# Side-chain choices in a nanobody against RQC P-site tRNA stabilizing factor

The target is the bacterial RQC P-site tRNA stabilizing factor.

Target sequence: MRLDLFLKISRLIKRRTLAKEYCEKGLVKVNGEVGKPGKKVREGDIIELETPEGYRKVEILKIPSGNVSKKEASSLYRILEERRWLE

Starting nanobody, numbered sequentially along the chain: QVQLQESGGGLVQAGGSLRLSCTTSGFDFSRYAMSWFRQAPGEEREFVGAILVIFDATYYADSVKGRFTISRDNAKNTFYLQMNSLKTEDTAVYYCAAGTYVSRRTEEYDYWGQGTQVTVSS

The two are predicted to dock like this:
Amino acid sequence: MRLDLFLKISRLIKRRTLAKEYCEKGLVKVNGEVGKPGKKVREGDIIELETPEGYRKVEILKIPSGNVSKKEASSLYRILEERRWLE
Amino acid sequence: QVQLQESGGGLVQAGGSLRLSCTTSGFDFSRYAMSWFRQAPGEEREFVGAILVIFDATYYADSVKGRFTISRDNAKNTFYLQMNSLKTEDTAVYYCAAGTYVSRRTEEYDYWGQGTQVTVSS
């Protein structure tokens, strides 16, 4: 699955256009390397994400076949590290 | 090689204003949090505020919110700390720092300026 689509489906980033922008700006890493929007991601990959609110590091647990419910979206990954700026 | 240089420090009366500058060279602004710290005599370095360049987002310590403003001038590779309504408690050496993340912790910053003295007299 494309990185930008996974970010949207998992709701790590709310909009796909924003997910693509973050990837293009180098705000998203996959396994320690900056991930382009079209990079294919799989179960076990480590995503690092920077936002204005803070930083998140997650492990992909499941690649869905399509869109998922809001409740299922958070089950697609496990949070390994989370930091709010200034905390 | 990355270099940070503070300027604009000096003596100012309480209630006054002062603008500090941090001139940068040798790095890509879009990759860095640019932060201001200060150190009063006998104290540890204290976080003042920061800008995450890629988001154009600013962050401030509670003690300076509403009085201090961080801005940037990309054409001059310069970041500013505008200090208004200055108090004697603001007397310190002010440092510019660069790192990947905004943090209160000095260990999170890779590059530091040499500092500029700000003295607020009553």

All structures and outcomes here are computed predictions that no measurement has verified.

## 1. F55H

The starting nanobody is the first running best. Its CDR2 residue Phe55, changed here by F55H, rests against target Tyr22, Leu27, Glu50, Thr51 and Pro52. The edit is predicted to be harmful. No reliable binding arrangement emerges, perhaps because histidine is too polar for this largely nonpolar patch.

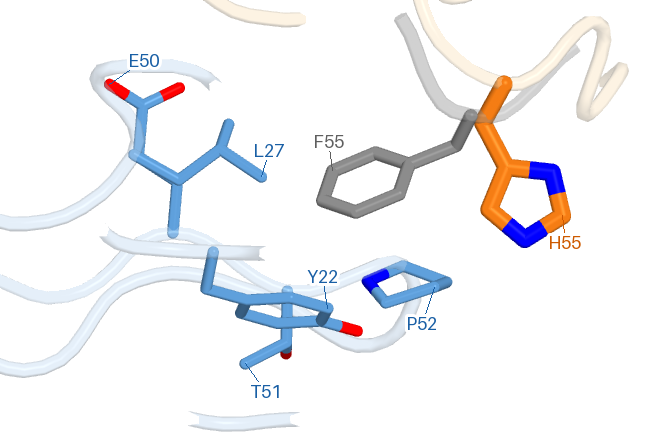
F55H overlaid on the earlier pose, with the old side chain gray, the new one orange, and target Tyr22, Leu27, Glu50, Thr51 and Pro52 blue. Here and below, any dashes link polar atoms that lie close in one sampled model; the text counts only contacts that most of the models share.

## 2. Y59H

Y59H replaces a CDR2 tyrosine that hydrogen-bonds to the backbone of target Pro52 and lies against Trp85 and Leu86. This design is a poorer predicted binder, and its placement is uncertain. The shorter histidine may be unable to reach the backbone while covering both hydrophobic residues.

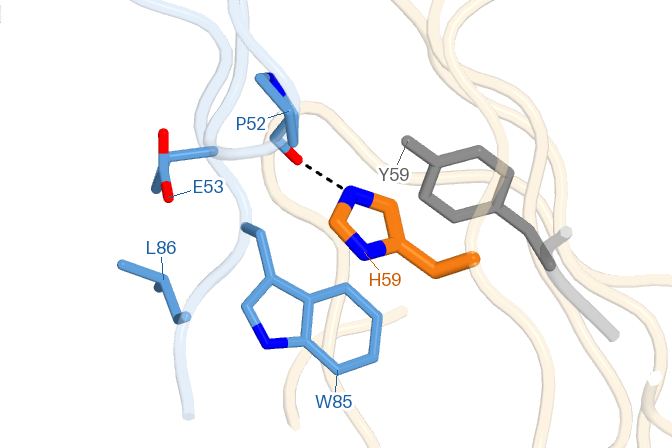
Y59H beside target Pro52, Glu53, Trp85 and Leu86.

## 3. R31Y

In CDR1, Arg31 hydrogen-bonds to the backbone of target Gly26. Exchanging it for an aromatic residue, R31Y, is expected to hurt. The new contacts are unclear, but a rigid ring plausibly reaches that backbone less easily than flexible arginine.

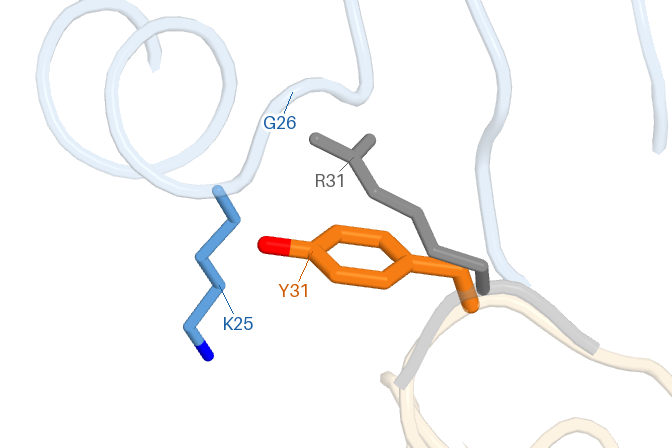
R31Y overlaid on the earlier pose, near target Lys25 and Gly26.

## 4. R31T

R31T puts a small polar residue in place of the same arginine, the partner of target Gly26. The edit is predicted to weaken binding, and no dependable pose results. Both threonine and tyrosine carry a hydroxyl, so arginine's reach or charge may be what is missed.

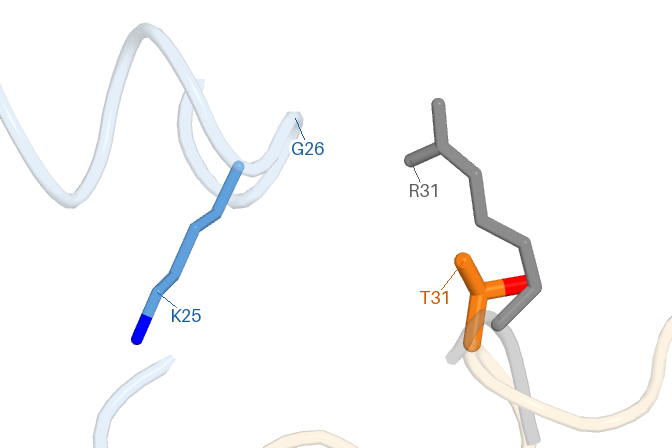
R31T near target Lys25 and Gly26.

## 5. F55I

F55I swaps the ring lying on target Tyr22, Leu27 and Glu50 through Pro52 for a branched aliphatic chain. It is predicted to be harmless but brings no gain, so the running best keeps Phe55. Isoleucine retains target Leu27, Thr51 and Pro52 while losing Tyr22 and Glu50, which suggests that nonpolar cover of the retained residues matters most.

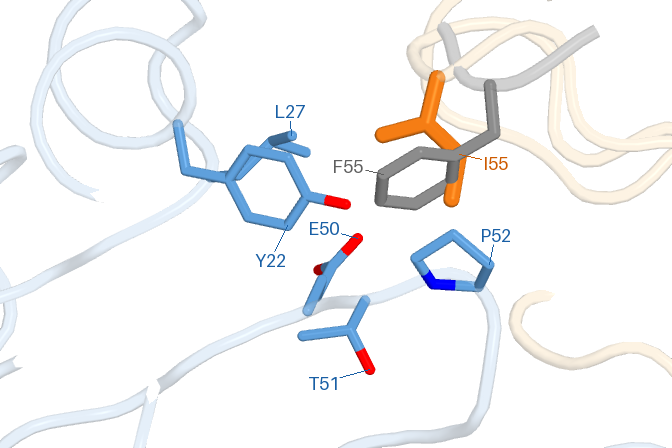
F55I among target Tyr22, Leu27, Glu50, Thr51 and Pro52.

## 6. I54V, F55L and V102T

I54V shortens a CDR2 side chain touching target Lys25 and Leu27, and F55L alters its neighbor on the patch around Leu27 and Pro52. In CDR3, V102T introduces a hydroxyl where valine meets target Trp85 and Leu86. Together they are predicted to be harmful, leaving the nanobody without a trustworthy placement. Reduced hydrophobic contact is a possible cause, though no single edit can be blamed.

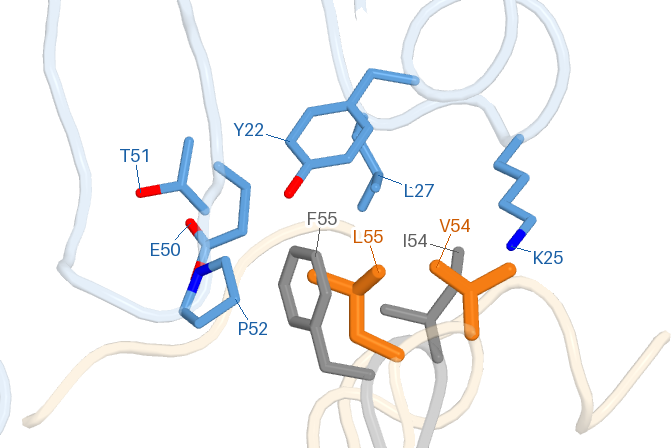
F55L and I54V with target Tyr22, Lys25, Leu27 and Glu50 through Pro52.

## 7. R31Y, Y59L and Y101W

R31Y and Y59L replace the side chains that bond to the target backbone at Gly26 and Pro52. Y101W enlarges a CDR3 ring lying against target Glu50, Tyr55 and Trp85. The result is a poorer predicted binder whose contacts cannot be read reliably. R31Y is already unfavorable alone, so this says little about the other two edits.

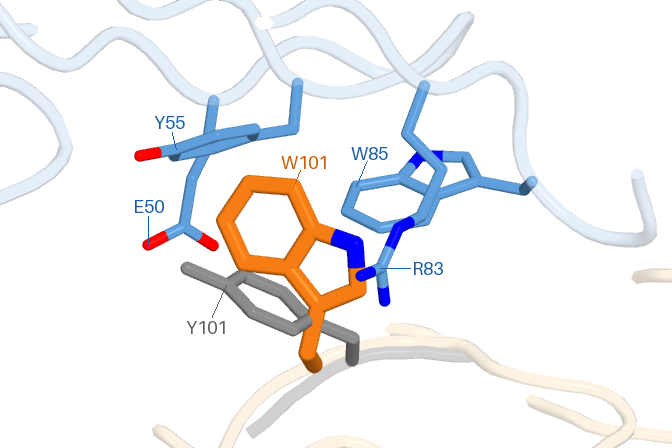
Y101W overlaid on the earlier pose, with target Glu50, Tyr55, Arg83 and Trp85.

## 8. Y101N

Y101N removes the binder's ring from target Glu50, Tyr55 and Trp85. Binding is predicted to weaken. The pose is again uncertain, but a small polar amide probably cannot replace the broad surface that a ring offers to tryptophan.

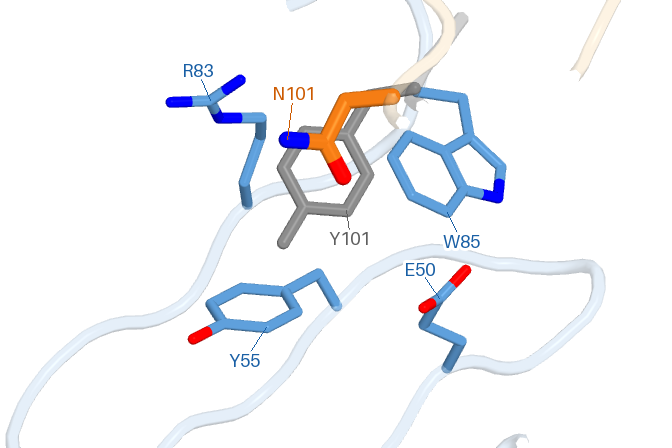
Y101N overlaid on the earlier pose, with target Glu50, Tyr55, Arg83 and Trp85.

## 9. T100R

Thr100 in CDR3 has no consistent contact with the target, and T100R gives it a long, positively charged replacement. The edit is predicted to be helpful, and this design becomes the running best.

Arg100 forms a salt bridge with target Glu50, while binder Ser103 gains a hydrogen bond to target Arg83. The new arginine also approaches the target's positive Lys29, but the added attraction apparently outweighs that repulsion.

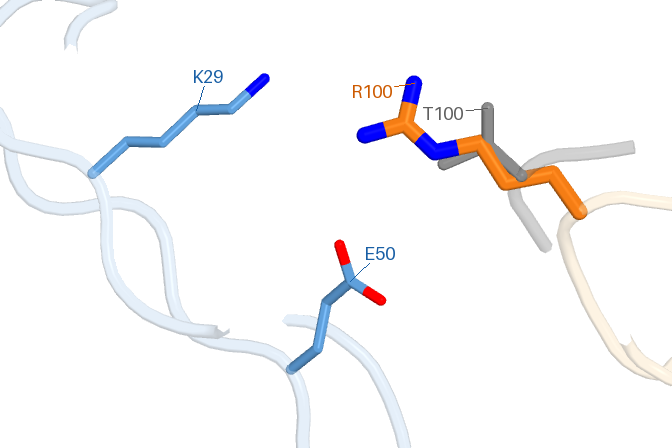
T100R with target Lys29 and Glu50.

## 10. S103F

S103F replaces the CDR3 serine that now hydrogen-bonds to target Arg83. This edit is expected to hurt. Phe103 lies against target Arg83 and Glu87 and makes a backbone-to-backbone hydrogen bond with Trp85, but the serine's bond is gone and binder Ile54 loses its packing against target Lys25. A bulky residue may gain local contacts at the expense of the fit elsewhere.

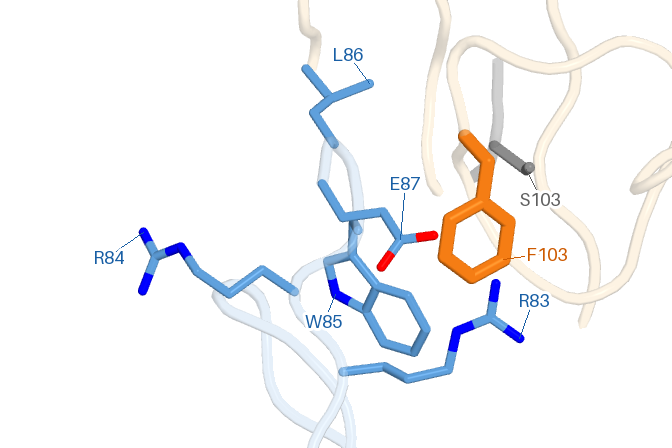
S103F beside target Arg83 through Glu87.

## 11. L52R, Y101F and V102P

All three edited residues touch target Trp85 in the running best. L52R adds a charge in CDR2, Y101F removes a hydroxyl, and V102P puts proline at a position that also meets target Leu86. The combination is predicted to strengthen binding and joins T100R in the running best.

Arg52 forms a salt bridge with target Glu50, and Phe101 rests on Glu50 and Trp85. Pro102 keeps valine's partners and adds a backbone-to-backbone hydrogen bond with target Leu86. Elsewhere, binder Ile54 gains a backbone hydrogen bond to target Lys25, while Ser103 loses its bond to target Arg83. Proline may hold CDR3 in a suitable shape, but this design cannot separate the three contributions.

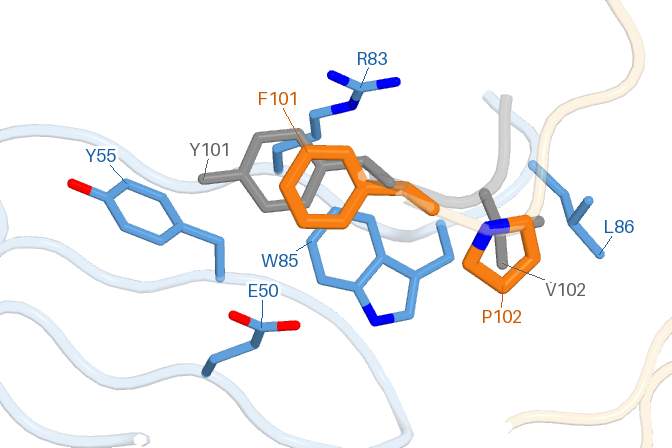
V102P and Y101F with target Glu50, Tyr55, Arg83, Trp85 and Leu86.

## 12. S103I

Binder Ser103 now only grazes target Leu86, and S103I makes it larger and hydrophobic. This is a far poorer predicted binder. Ile103 reaches target Trp85, but binder Pro102 no longer packs against Leu86. As with phenylalanine, extra bulk here seems to disturb an existing contact.

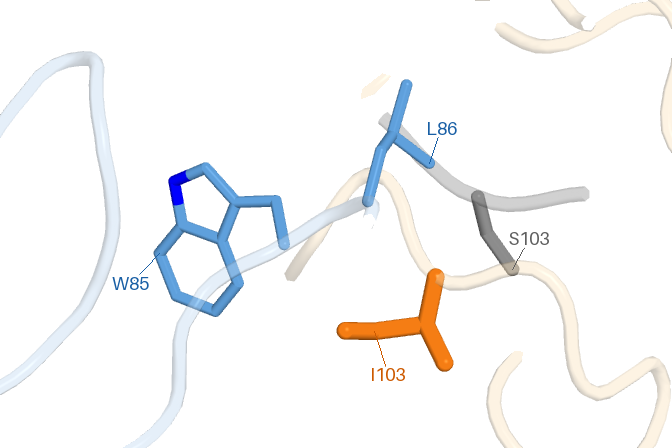
S103I near target Trp85 and Leu86.

## 13. R52S

R52S replaces the CDR2 arginine paired with target Glu50. The edit is predicted to be harmful. Ser52 hydrogen-bonds to Glu50, and the nanobody sits differently on the target. Serine offers neither a charge nor much packing surface, which may leave it a poor anchor.

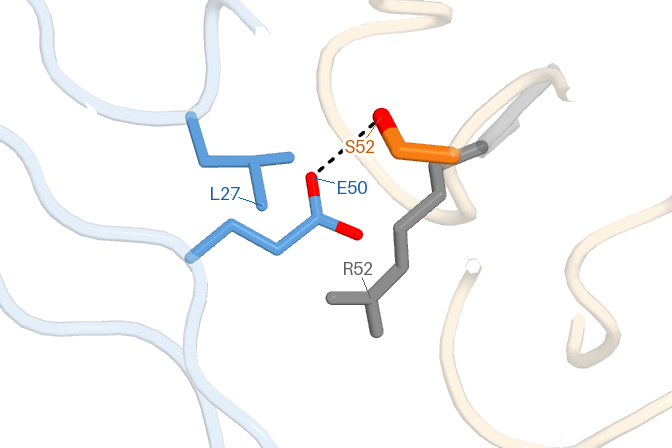
R52S with target Leu27 and Glu50, the earlier binder overlaid on the new pose.

## 14. R31E, R52I and S103Y

R31E reverses the charge of a binder residue that currently lacks a steady partner. R52I removes a salt bridge to target Glu50, and S103Y enlarges the serine brushing target Leu86. Together they are predicted to weaken binding greatly.

Glu31 finds no stable partner, Ile52 hardly reaches target Trp85, and Tyr103 hydrogen-bonds to target Arg83 while lying against it and Trp85. Binder Glu108 loses its salt bridge to that arginine, and Phe55 loses contact with target Glu50. Tyrosine may displace Glu108, although any of the edits could contribute.

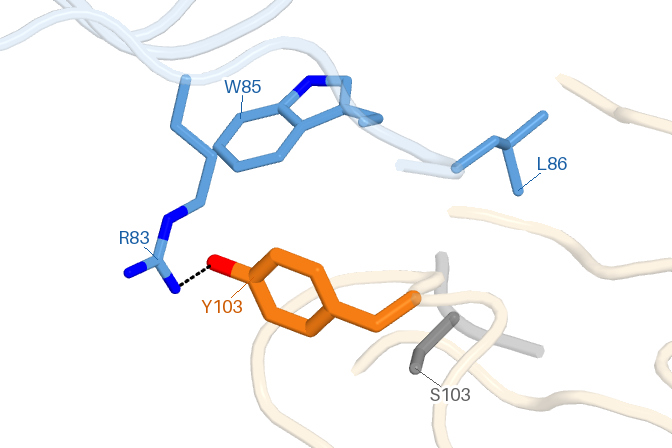
S103Y with target Arg83, Trp85 and Leu86.

## 15. F55H

F55H is now made on the running best from design 11, where Phe55 still touches target Tyr22, Leu27, Glu50, Thr51 and Pro52. It is expected to hurt badly. His55 keeps all of these partners except Glu50, so the contacts alone hardly explain so large an effect. The cost of burying a polar ring is a likely contributor.

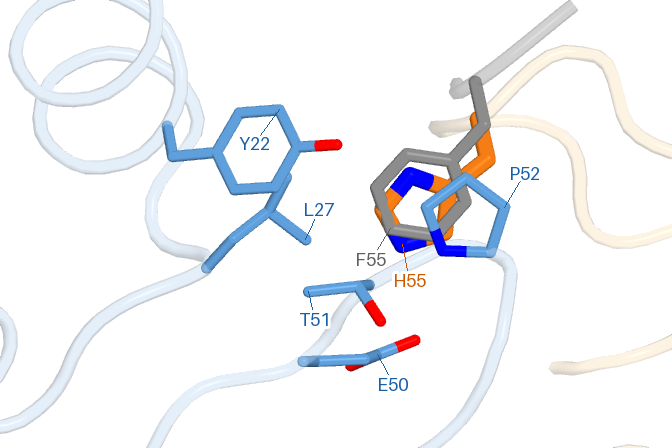
F55H among target Tyr22, Leu27, Glu50, Thr51 and Pro52.

## 16. F55W

F55W places a larger ring on the same target patch. The edit is predicted to be very harmful. Trp55 keeps target Glu50, Thr51 and Pro52 and reaches Trp85, but leaves Tyr22 and Leu27. Since isoleucine gives up Tyr22 without penalty in design 5, the loss of Leu27 or the indole's bulk is the likelier problem.

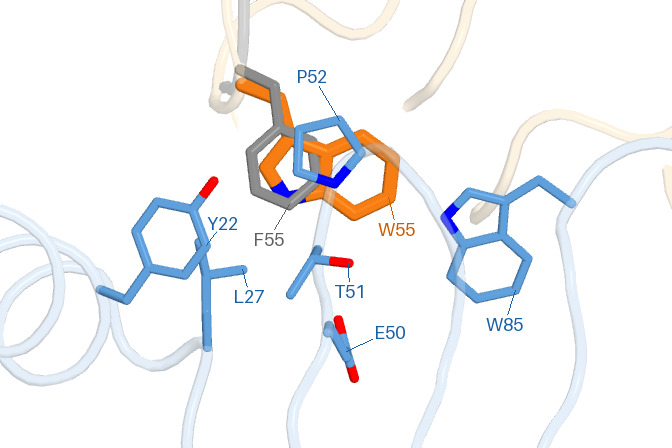
F55W with target Tyr22, Leu27, Glu50 through Pro52, and Trp85.

## 17. R52L

R52L returns binder position 52 to leucine, giving up its salt bridge to target Glu50. This design is a better predicted binder and becomes the running best.

Leu52 again lies against target Trp85, and binder Arg31 gains a salt bridge to Glu50, although Ile54 loses its backbone bond to target Lys25. With Arg31 and Arg100 supplying positive charge, position 52 seems better spent on hydrophobic contact. The gain in design 11 therefore appears to come from Y101F, V102P or both.

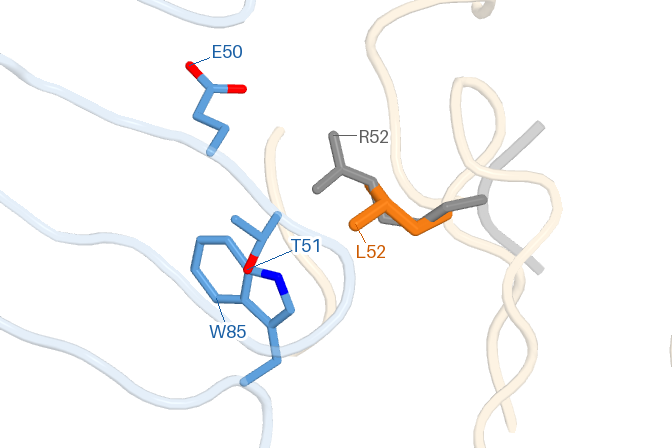
R52L with target Glu50, Thr51 and Trp85.

## What this target wants from a binder

The overall best is design 17, which carries T100R, Y101F and V102P. It is a far better predicted binder than the start, though its modelled interface is only moderately certain.

Final sequence: QVQLQESGGGLVQAGGSLRLSCTTSGFDFSRYAMSWFRQAPGEEREFVGAILVIFDATYYADSVKGRFTISRDNAKNTFYLQMNSLKTEDTAVYYCAAGRFPSRRTEEYDYWGQGTQVTVSS

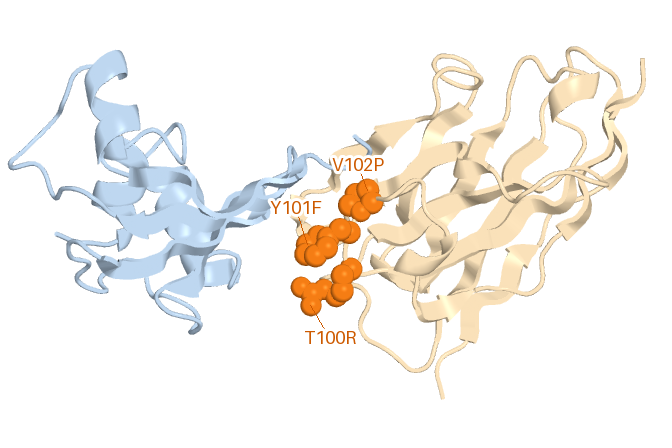
The final complex, with the target pale blue, the binder pale orange and side chains that differ from the start as orange spheres.

The predictions favor hydrophobic cover of two target patches. Around target Leu27, binder Ile54 and Phe55 provide it, and position 55 suits a medium-sized nonpolar residue, with isoleucine comparable in the starting design. On the target's terminal loop, Trp85 is covered by binder Leu52, a ring at 101 and Pro102, while Leu86 meets framework Phe47, Tyr59, Pro102 and Arg104.

Around these patches, the predictions favor side chains with the reach to make polar contacts. Binder Arg31 and Arg100 pair with target Glu50, and binder Glu108 with target Arg83. The target backbone takes hydrogen bonds from Arg31 at Lys25 and Gly26, from Tyr59 at Pro52, and from Arg104 at Leu86. Binder positions 47, 104 and 108 are never varied, so their roles rest on contacts alone.

In the binder, the predictions argue against histidine or tryptophan at 55, histidine at 59, tyrosine or threonine at 31, serine at 52 and asparagine at 101. They also favor keeping position 103 small, since every design with a larger residue there gains local contacts but loses others across the interface.